# Mutating a minibinder against a head decoration protein

The target is a head decoration protein from Coriobacteriia.

Target sequence: MAFNKTEKYGSSENVLESEVGLVVKTRQATQEIADSGTKVLKAGTLFKDDTYAKQSDTVSKHPNTEGWFEIVDGEFVKSADKDPVPGKDYYKQTKAAAPVGVVLEDYDMKDYGAYPVAVVVQGRVKASKVSAEAAKAKDTLAKQGLYLV

Starting binder: GDDDLYEALERIIRAAEEGSPSEVIEEFERFFESVESSNLSEETKKELRKFLRRFKILFRYNHDDDLPEIVKNYLNPIRNILKRSSQ

Each effect below comes from comparing predicted interfaces, so structures and outcomes alike are computed, not measured.

## Step 1: F51M + N73M

What does F51M + N73M do to the starting binder?

Predicted affinity increases greatly. Binder Met51 rests on target Tyr115, as Phe51 did. Binder Asn73 lay against target Pro116, whereas the longer Met73 reaches Thr26 and Gln28. Binder Glu47 also gains a hydrogen bond to target Tyr112. Either mutation could be responsible, and both are carried forward.

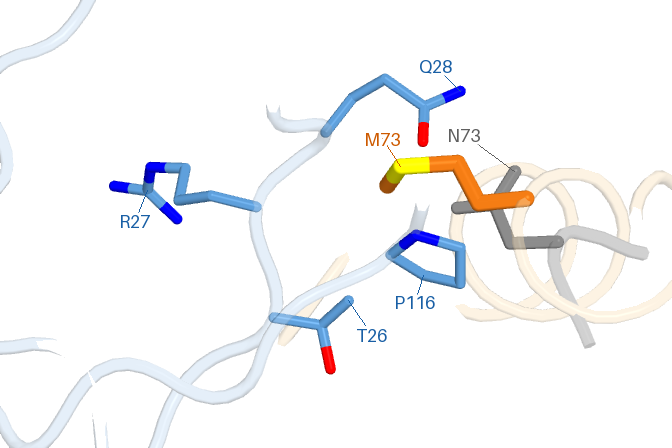
N73M near target Thr26, Gln28 and Pro116, with the old side chain gray, the new one orange and the target blue. The close-ups each come from a single predicted structure, whose polar contacts are dashed; the text goes by what most predictions agree on, which may be fewer bonds.

## Step 2: R54N + M73Q + P77Y

How does R54N + M73Q + P77Y compare with the best design so far?

It is strongly disfavored by the calculation. Binder Arg54 had a salt bridge to target Glu105 and hydrogen bonds to Tyr115 and the Asp106 backbone. The short, neutral Asn54 trades these for a hydrogen bond to target Tyr107. Binder Gln73 and Tyr77 form new hydrogen bonds, but Tyr77 leaves target Tyr112 and Pro116 as the binder shifts. The gains apparently fail to cover the losses.

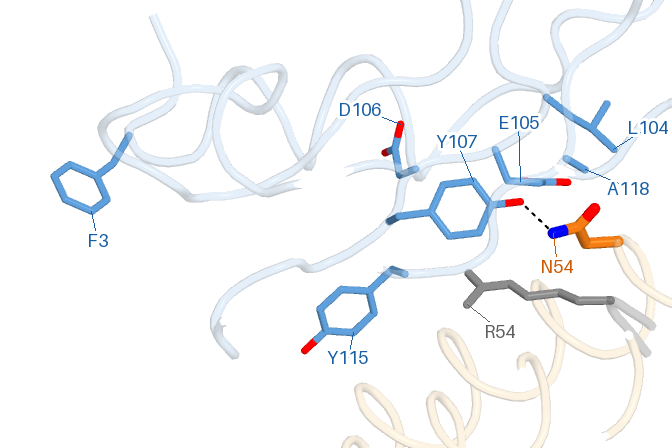
R54N beside target Glu105, Asp106, Tyr107 and Tyr115.

## Step 3: I57T + N62S

What follows from I57T + N62S?

The pair is predicted to be harmful. Binder Ile57 leaned on target Tyr9, while the smaller Thr57 only grazes Leu104. Binder Ser62 loses Asn62's faint contact with target Val24 and Lys25. The binder moves and its Arg54 loses the salt bridge to target Glu105, which may contribute.

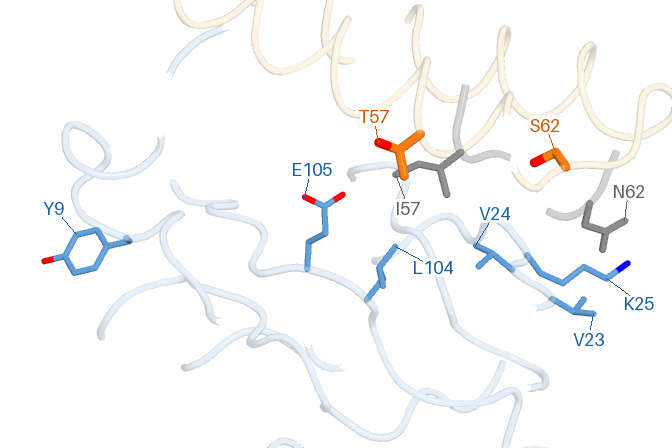
I57T + N62S near target Tyr9, Val24, Lys25 and Leu104.

## Step 4: M73L + Y74N

How does the design respond to M73L + Y74N?

Predicted affinity decreases sharply. Binder Tyr74 hydrogen-bonded to target Thr26 and lay against both it and Pro116; Asn74 hardly reaches either. Binder Leu73 also gives up methionine's packing on target Thr26 and Gln28. The binder's fourth helix probably loses support.

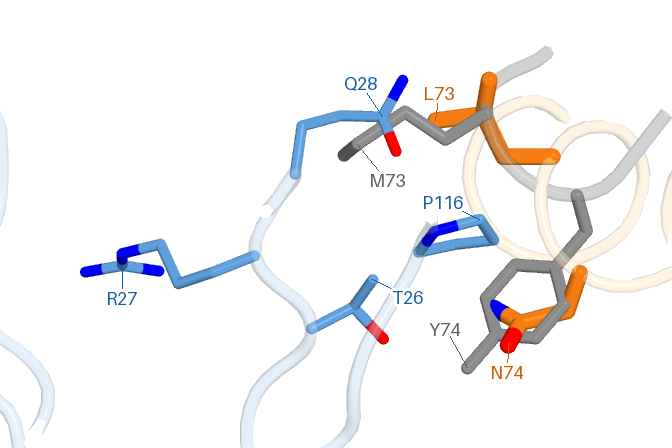
M73L + Y74N facing target Thr26, Gln28 and Pro116.

## Step 5: M51I + R54H + D64V

What is the effect of M51I + R54H + D64V?

It is predicted to be neutral and is not kept. Binder Ile51 still meets target Tyr115, and Val64 loses only a glancing contact with target Lys25. Binder His54 retains target Tyr107 and Tyr115 but not the bonds to Glu105 and Asp106. New packing by binder Met73 and Tyr74 may compensate.

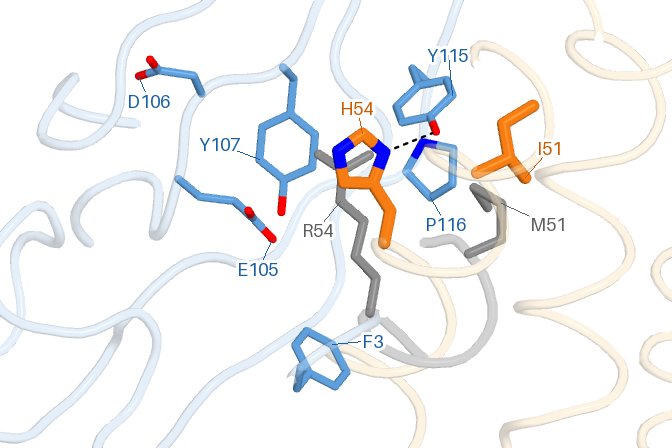
R54H + M51I near target Glu105, Tyr107 and Tyr115.

## Step 6: N62V + D65Q + Y74T

Where does N62V + D65Q + Y74T lead?

It is predicted to be highly deleterious. Binder Val62 settles against target Val24 and Lys25, but Gln65 loses aspartate's contact with that lysine. Binder Thr74 loses target Thr26 and merely brushes Pro116. As in step 4, removing the large tyrosine is a plausible cause, though it is not tested alone.

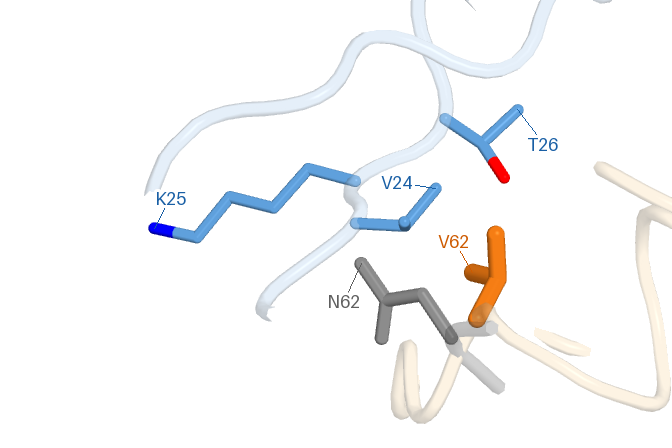
N62V by target Val24, Lys25 and Thr26, with the old binder overlaid on the new pose.

## Step 7: R54H + I57T

What happens when R54H and I57T come together?

They are expected to reduce affinity. Of arginine's target partners, binder His54 keeps only Tyr107. Binder Thr57 leaves target Tyr9 and hydrogen-bonds to Glu105. The repositioned binder gains a salt bridge from its Arg84 to target Asp111, seemingly too little to make up the difference.

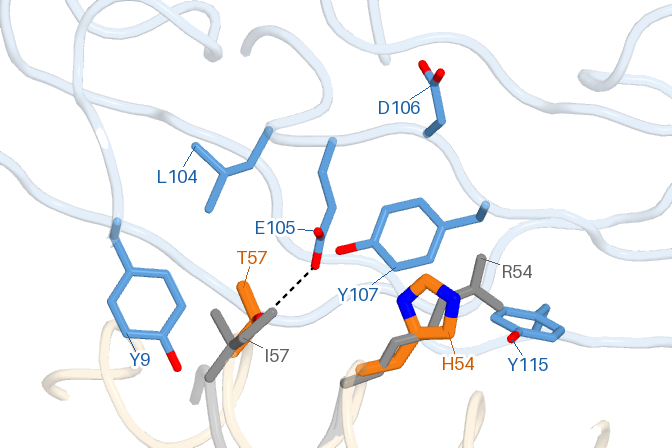
R54H + I57T near target Tyr9, Glu105 and Tyr107, with the old binder overlaid on the new pose.

## Step 8: K50E + I57T + P77L

How does K50E + I57T + P77L fare?

It is predicted to be beneficial, and all three mutations are carried forward. Binder Leu77 covers target Tyr112, Tyr115 and Pro116 as proline did, and may suit a helix better. Binder position 50 has no lasting contact either way, and Thr57 touches the target only lightly. Elsewhere, binder Asn62 gains a backbone-to-backbone hydrogen bond with target Val24, and binder Asp65 meets target Thr26. No single mutation can take the credit.

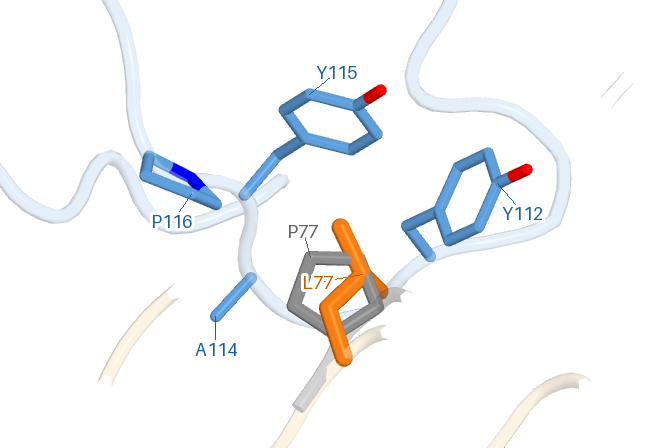
P77L against target Tyr112, Tyr115 and Pro116.

## Step 9: R54I + R60Y

What does R54I + R60Y bring?

Predicted affinity decreases. Binder Ile54 still sits against target Tyr107 and Tyr115, but its nonpolar side chain cannot bond to Glu105 or the Asp106 backbone. Binder Tyr60, like Arg60, only skims target Glu19. The lost polar bonds, including the one from binder Asn62 to target Val24, are a likely cost.

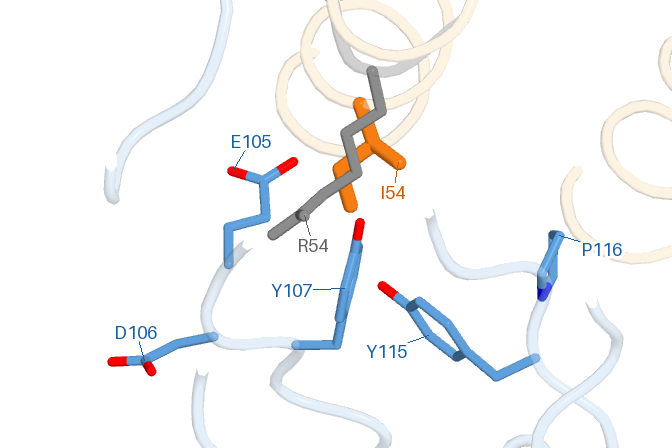
R54I among target Glu105, Asp106, Tyr107 and Tyr115.

## Step 10: R54H + M73I

Is R54H + M73I favored or disfavored?

The calculation disfavors it. Binder His54 replaces the salt bridge to target Glu105 with a hydrogen bond and misses the Asp106 backbone. Binder Ile73 keeps target Pro116 and adds Gln28. Binder Glu50 now pairs with target Lys110 but also approaches the like-charged Asp108, while binder Asn62 loses its backbone bond. These mixed changes leave the cause uncertain.

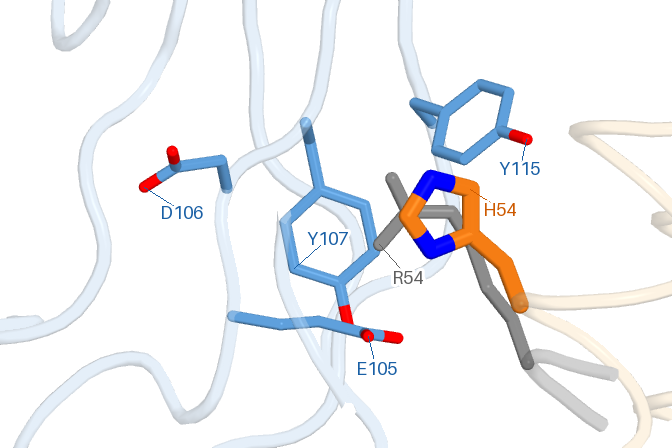
R54H beside target Glu105, Asp106, Tyr107 and Tyr115.

## Step 11: R54L + Y61H + D65V

What comes of R54L + Y61H + D65V?

It is expected to reduce affinity greatly. Binder Leu54 holds only target Tyr107. Binder His61 keeps target Leu22 and Val24 but loses Leu16 and tyrosine's hydrogen bond to Glu19. Binder Val65 forfeits aspartate's contact with target Lys25 and its hydrogen bonds to Thr26. Polar bonds vanish at all three sites, and the losses probably add up.

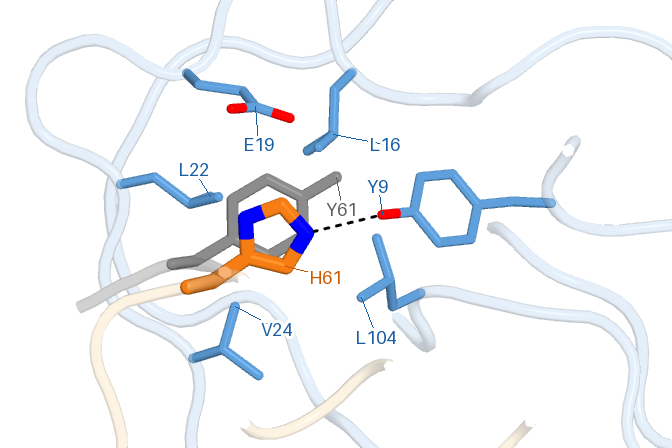
Y61H near target Leu16, Glu19, Leu22 and Val24.

## Step 12: R53E + R54P + Y61L

How does the calculation judge R53E + R54P + Y61L?

The set is predicted to be deleterious. Binder Arg53 lay on target Tyr9 and formed a salt bridge with Glu105; the oppositely charged Glu53 does neither. Binder Pro54 scarcely reaches the target and may strain its helix. Binder Leu61 preserves contact with target Leu22 and Val24 but has no hydroxyl for Glu19.

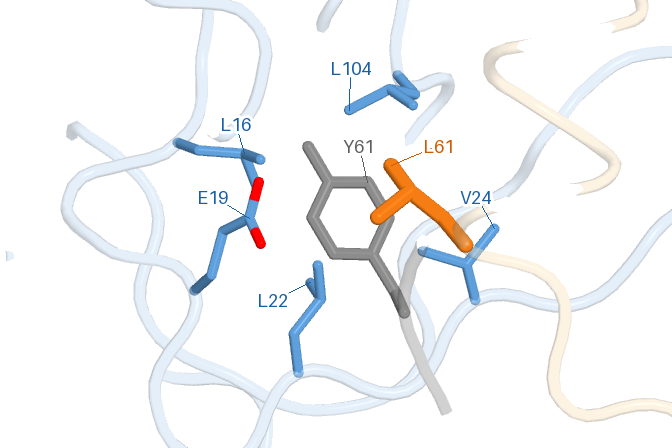
Y61L facing target Glu19, Leu22 and Val24.

## Step 13: H63A + I70F

What should we expect from H63A + I70F?

Predicted affinity decreases steeply. Yet binder Ala63 grazes target Val24 as histidine did, and binder Phe70 meets target Thr26 as isoleucine did. The binder shifts, perhaps to fit the larger ring, and its Asn62 swaps the backbone bond with target Val24 for a bond to Thr26. The contacts do not explain so large an effect.

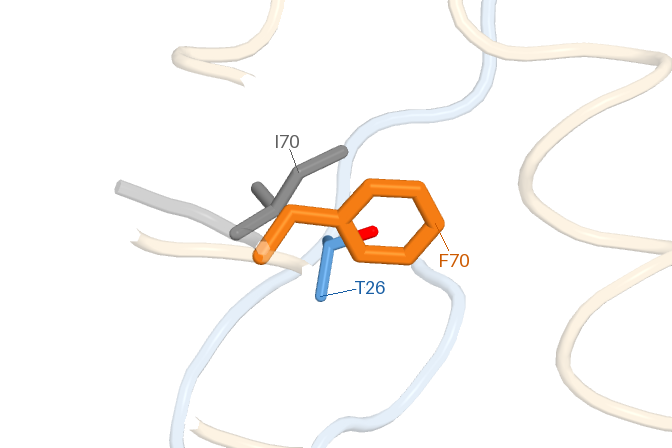
I70F next to target Thr26.

## Step 14: K46I + E50D + R54L

Which way does K46I + E50D + R54L move the prediction?

It is predicted to be harmful. Binder positions 46 and 50 have little or no target contact before or after. Binder Leu54 keeps target Tyr107 but loses Glu105, Asp106 and Tyr115, making it the likeliest cause.

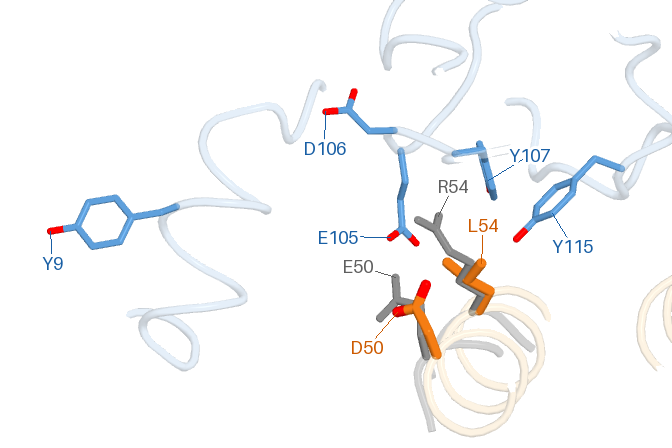
R54L + E50D near target Tyr9, Glu105, Tyr107 and Tyr115.

## Step 15: P21R + R54H

What results from P21R + R54H?

The pair is expected to enhance affinity, and both mutations are kept. Binder position 21 makes no stable target contact as either residue. Binder His54 now hydrogen-bonds to both target Glu105 and the Asp106 backbone while lying against Tyr107 and Tyr115, a combination it lacked in earlier steps. Binder Leu58 also gains target Thr26 and Ala118. Histidine's value seems to depend on its surroundings, and an indirect role for binder Arg21 remains possible.

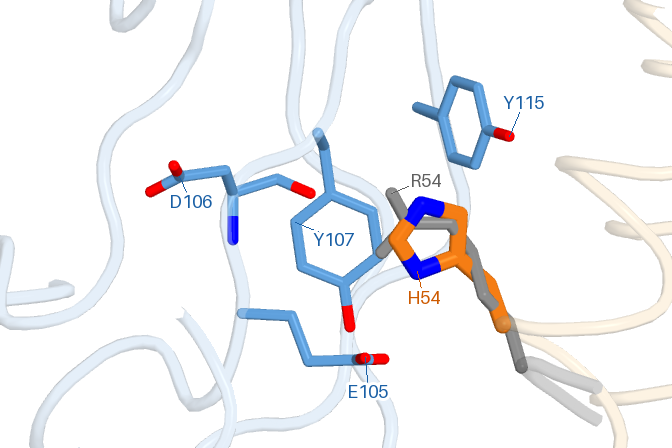
R54H among target Glu105, Asp106, Tyr107 and Tyr115.

## Step 16: G1S + Y74F

How does G1S + Y74F compare with the best design so far?

It is strongly disfavored by the calculation. Binder position 1 has no lasting target contact, and Phe74 rests on target Pro116 just as tyrosine did. Farther away, binder His54 loses target Glu105, and binder Glu47 loses target Lys110. The missing hydroxyl may matter indirectly, but it had no target bond just before this step, so local contacts do not explain the drop.

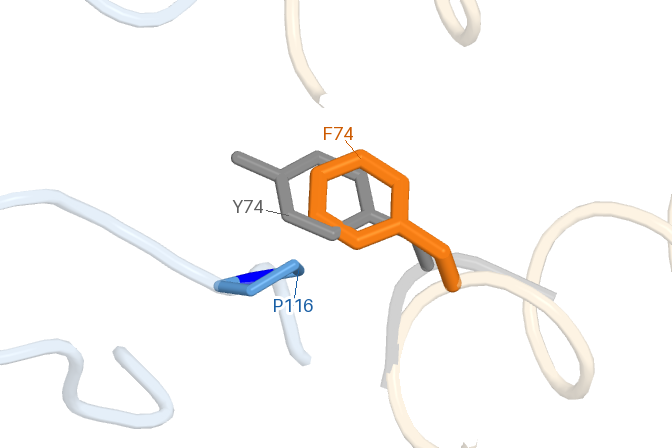
Y74F beside target Pro116.

## What this target wants from a binder

The best design overall comes from step 15, with predicted affinity far above that of the start. It carries P21R + K50E + F51M + R54H + I57T + N73M + P77L.

Final binder: GDDDLYEALERIIRAAEEGSRSEVIEEFERFFESVESSNLSEETKKELREMLRHFKTLFRYNHDDDLPEIVKMYLNLIRNILKRSSQ

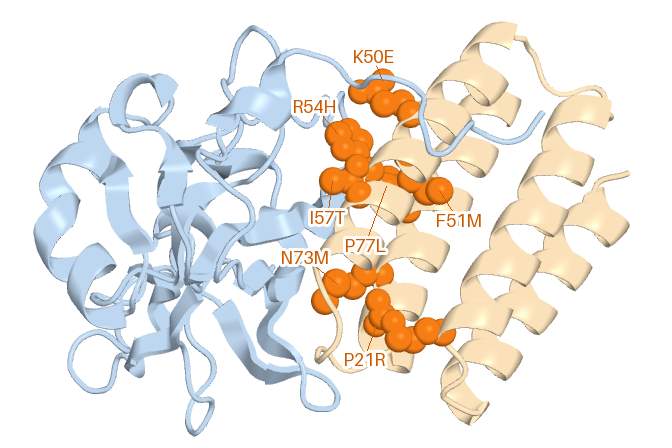
The final complex, with the target pale blue, the binder pale orange and side chains that differ from the start as orange spheres.

On the binder's third helix, the predictions favor a residue at 54 that bonds to target Glu105 and the Asp106 backbone while packing against Tyr107 and Tyr115. Arginine does this, as does histidine in a suitable setting. They also favor binder Arg53 opposite target Glu105, and binder Tyr61, which covers target Leu22 and Val24 and hydrogen-bonds to Glu19.

In the following loop and fourth helix, they favor binder Asp65 and Ile70 against target Thr26, binder Met73 and Tyr74 over target Pro116, and a nonpolar binder residue such as Leu77 against target Tyr112 and Tyr115.

The predictions disfavor designs with aliphatic residues, proline or asparagine at binder position 54, a negative charge at 53, smaller residues at 61, a lost aspartate at 65 or a bulky ring at 70. Every replacement of binder Tyr74, even by phenylalanine, accompanies a large predicted loss. Because the mutations always come in groups, each of these single-position preferences is an inference.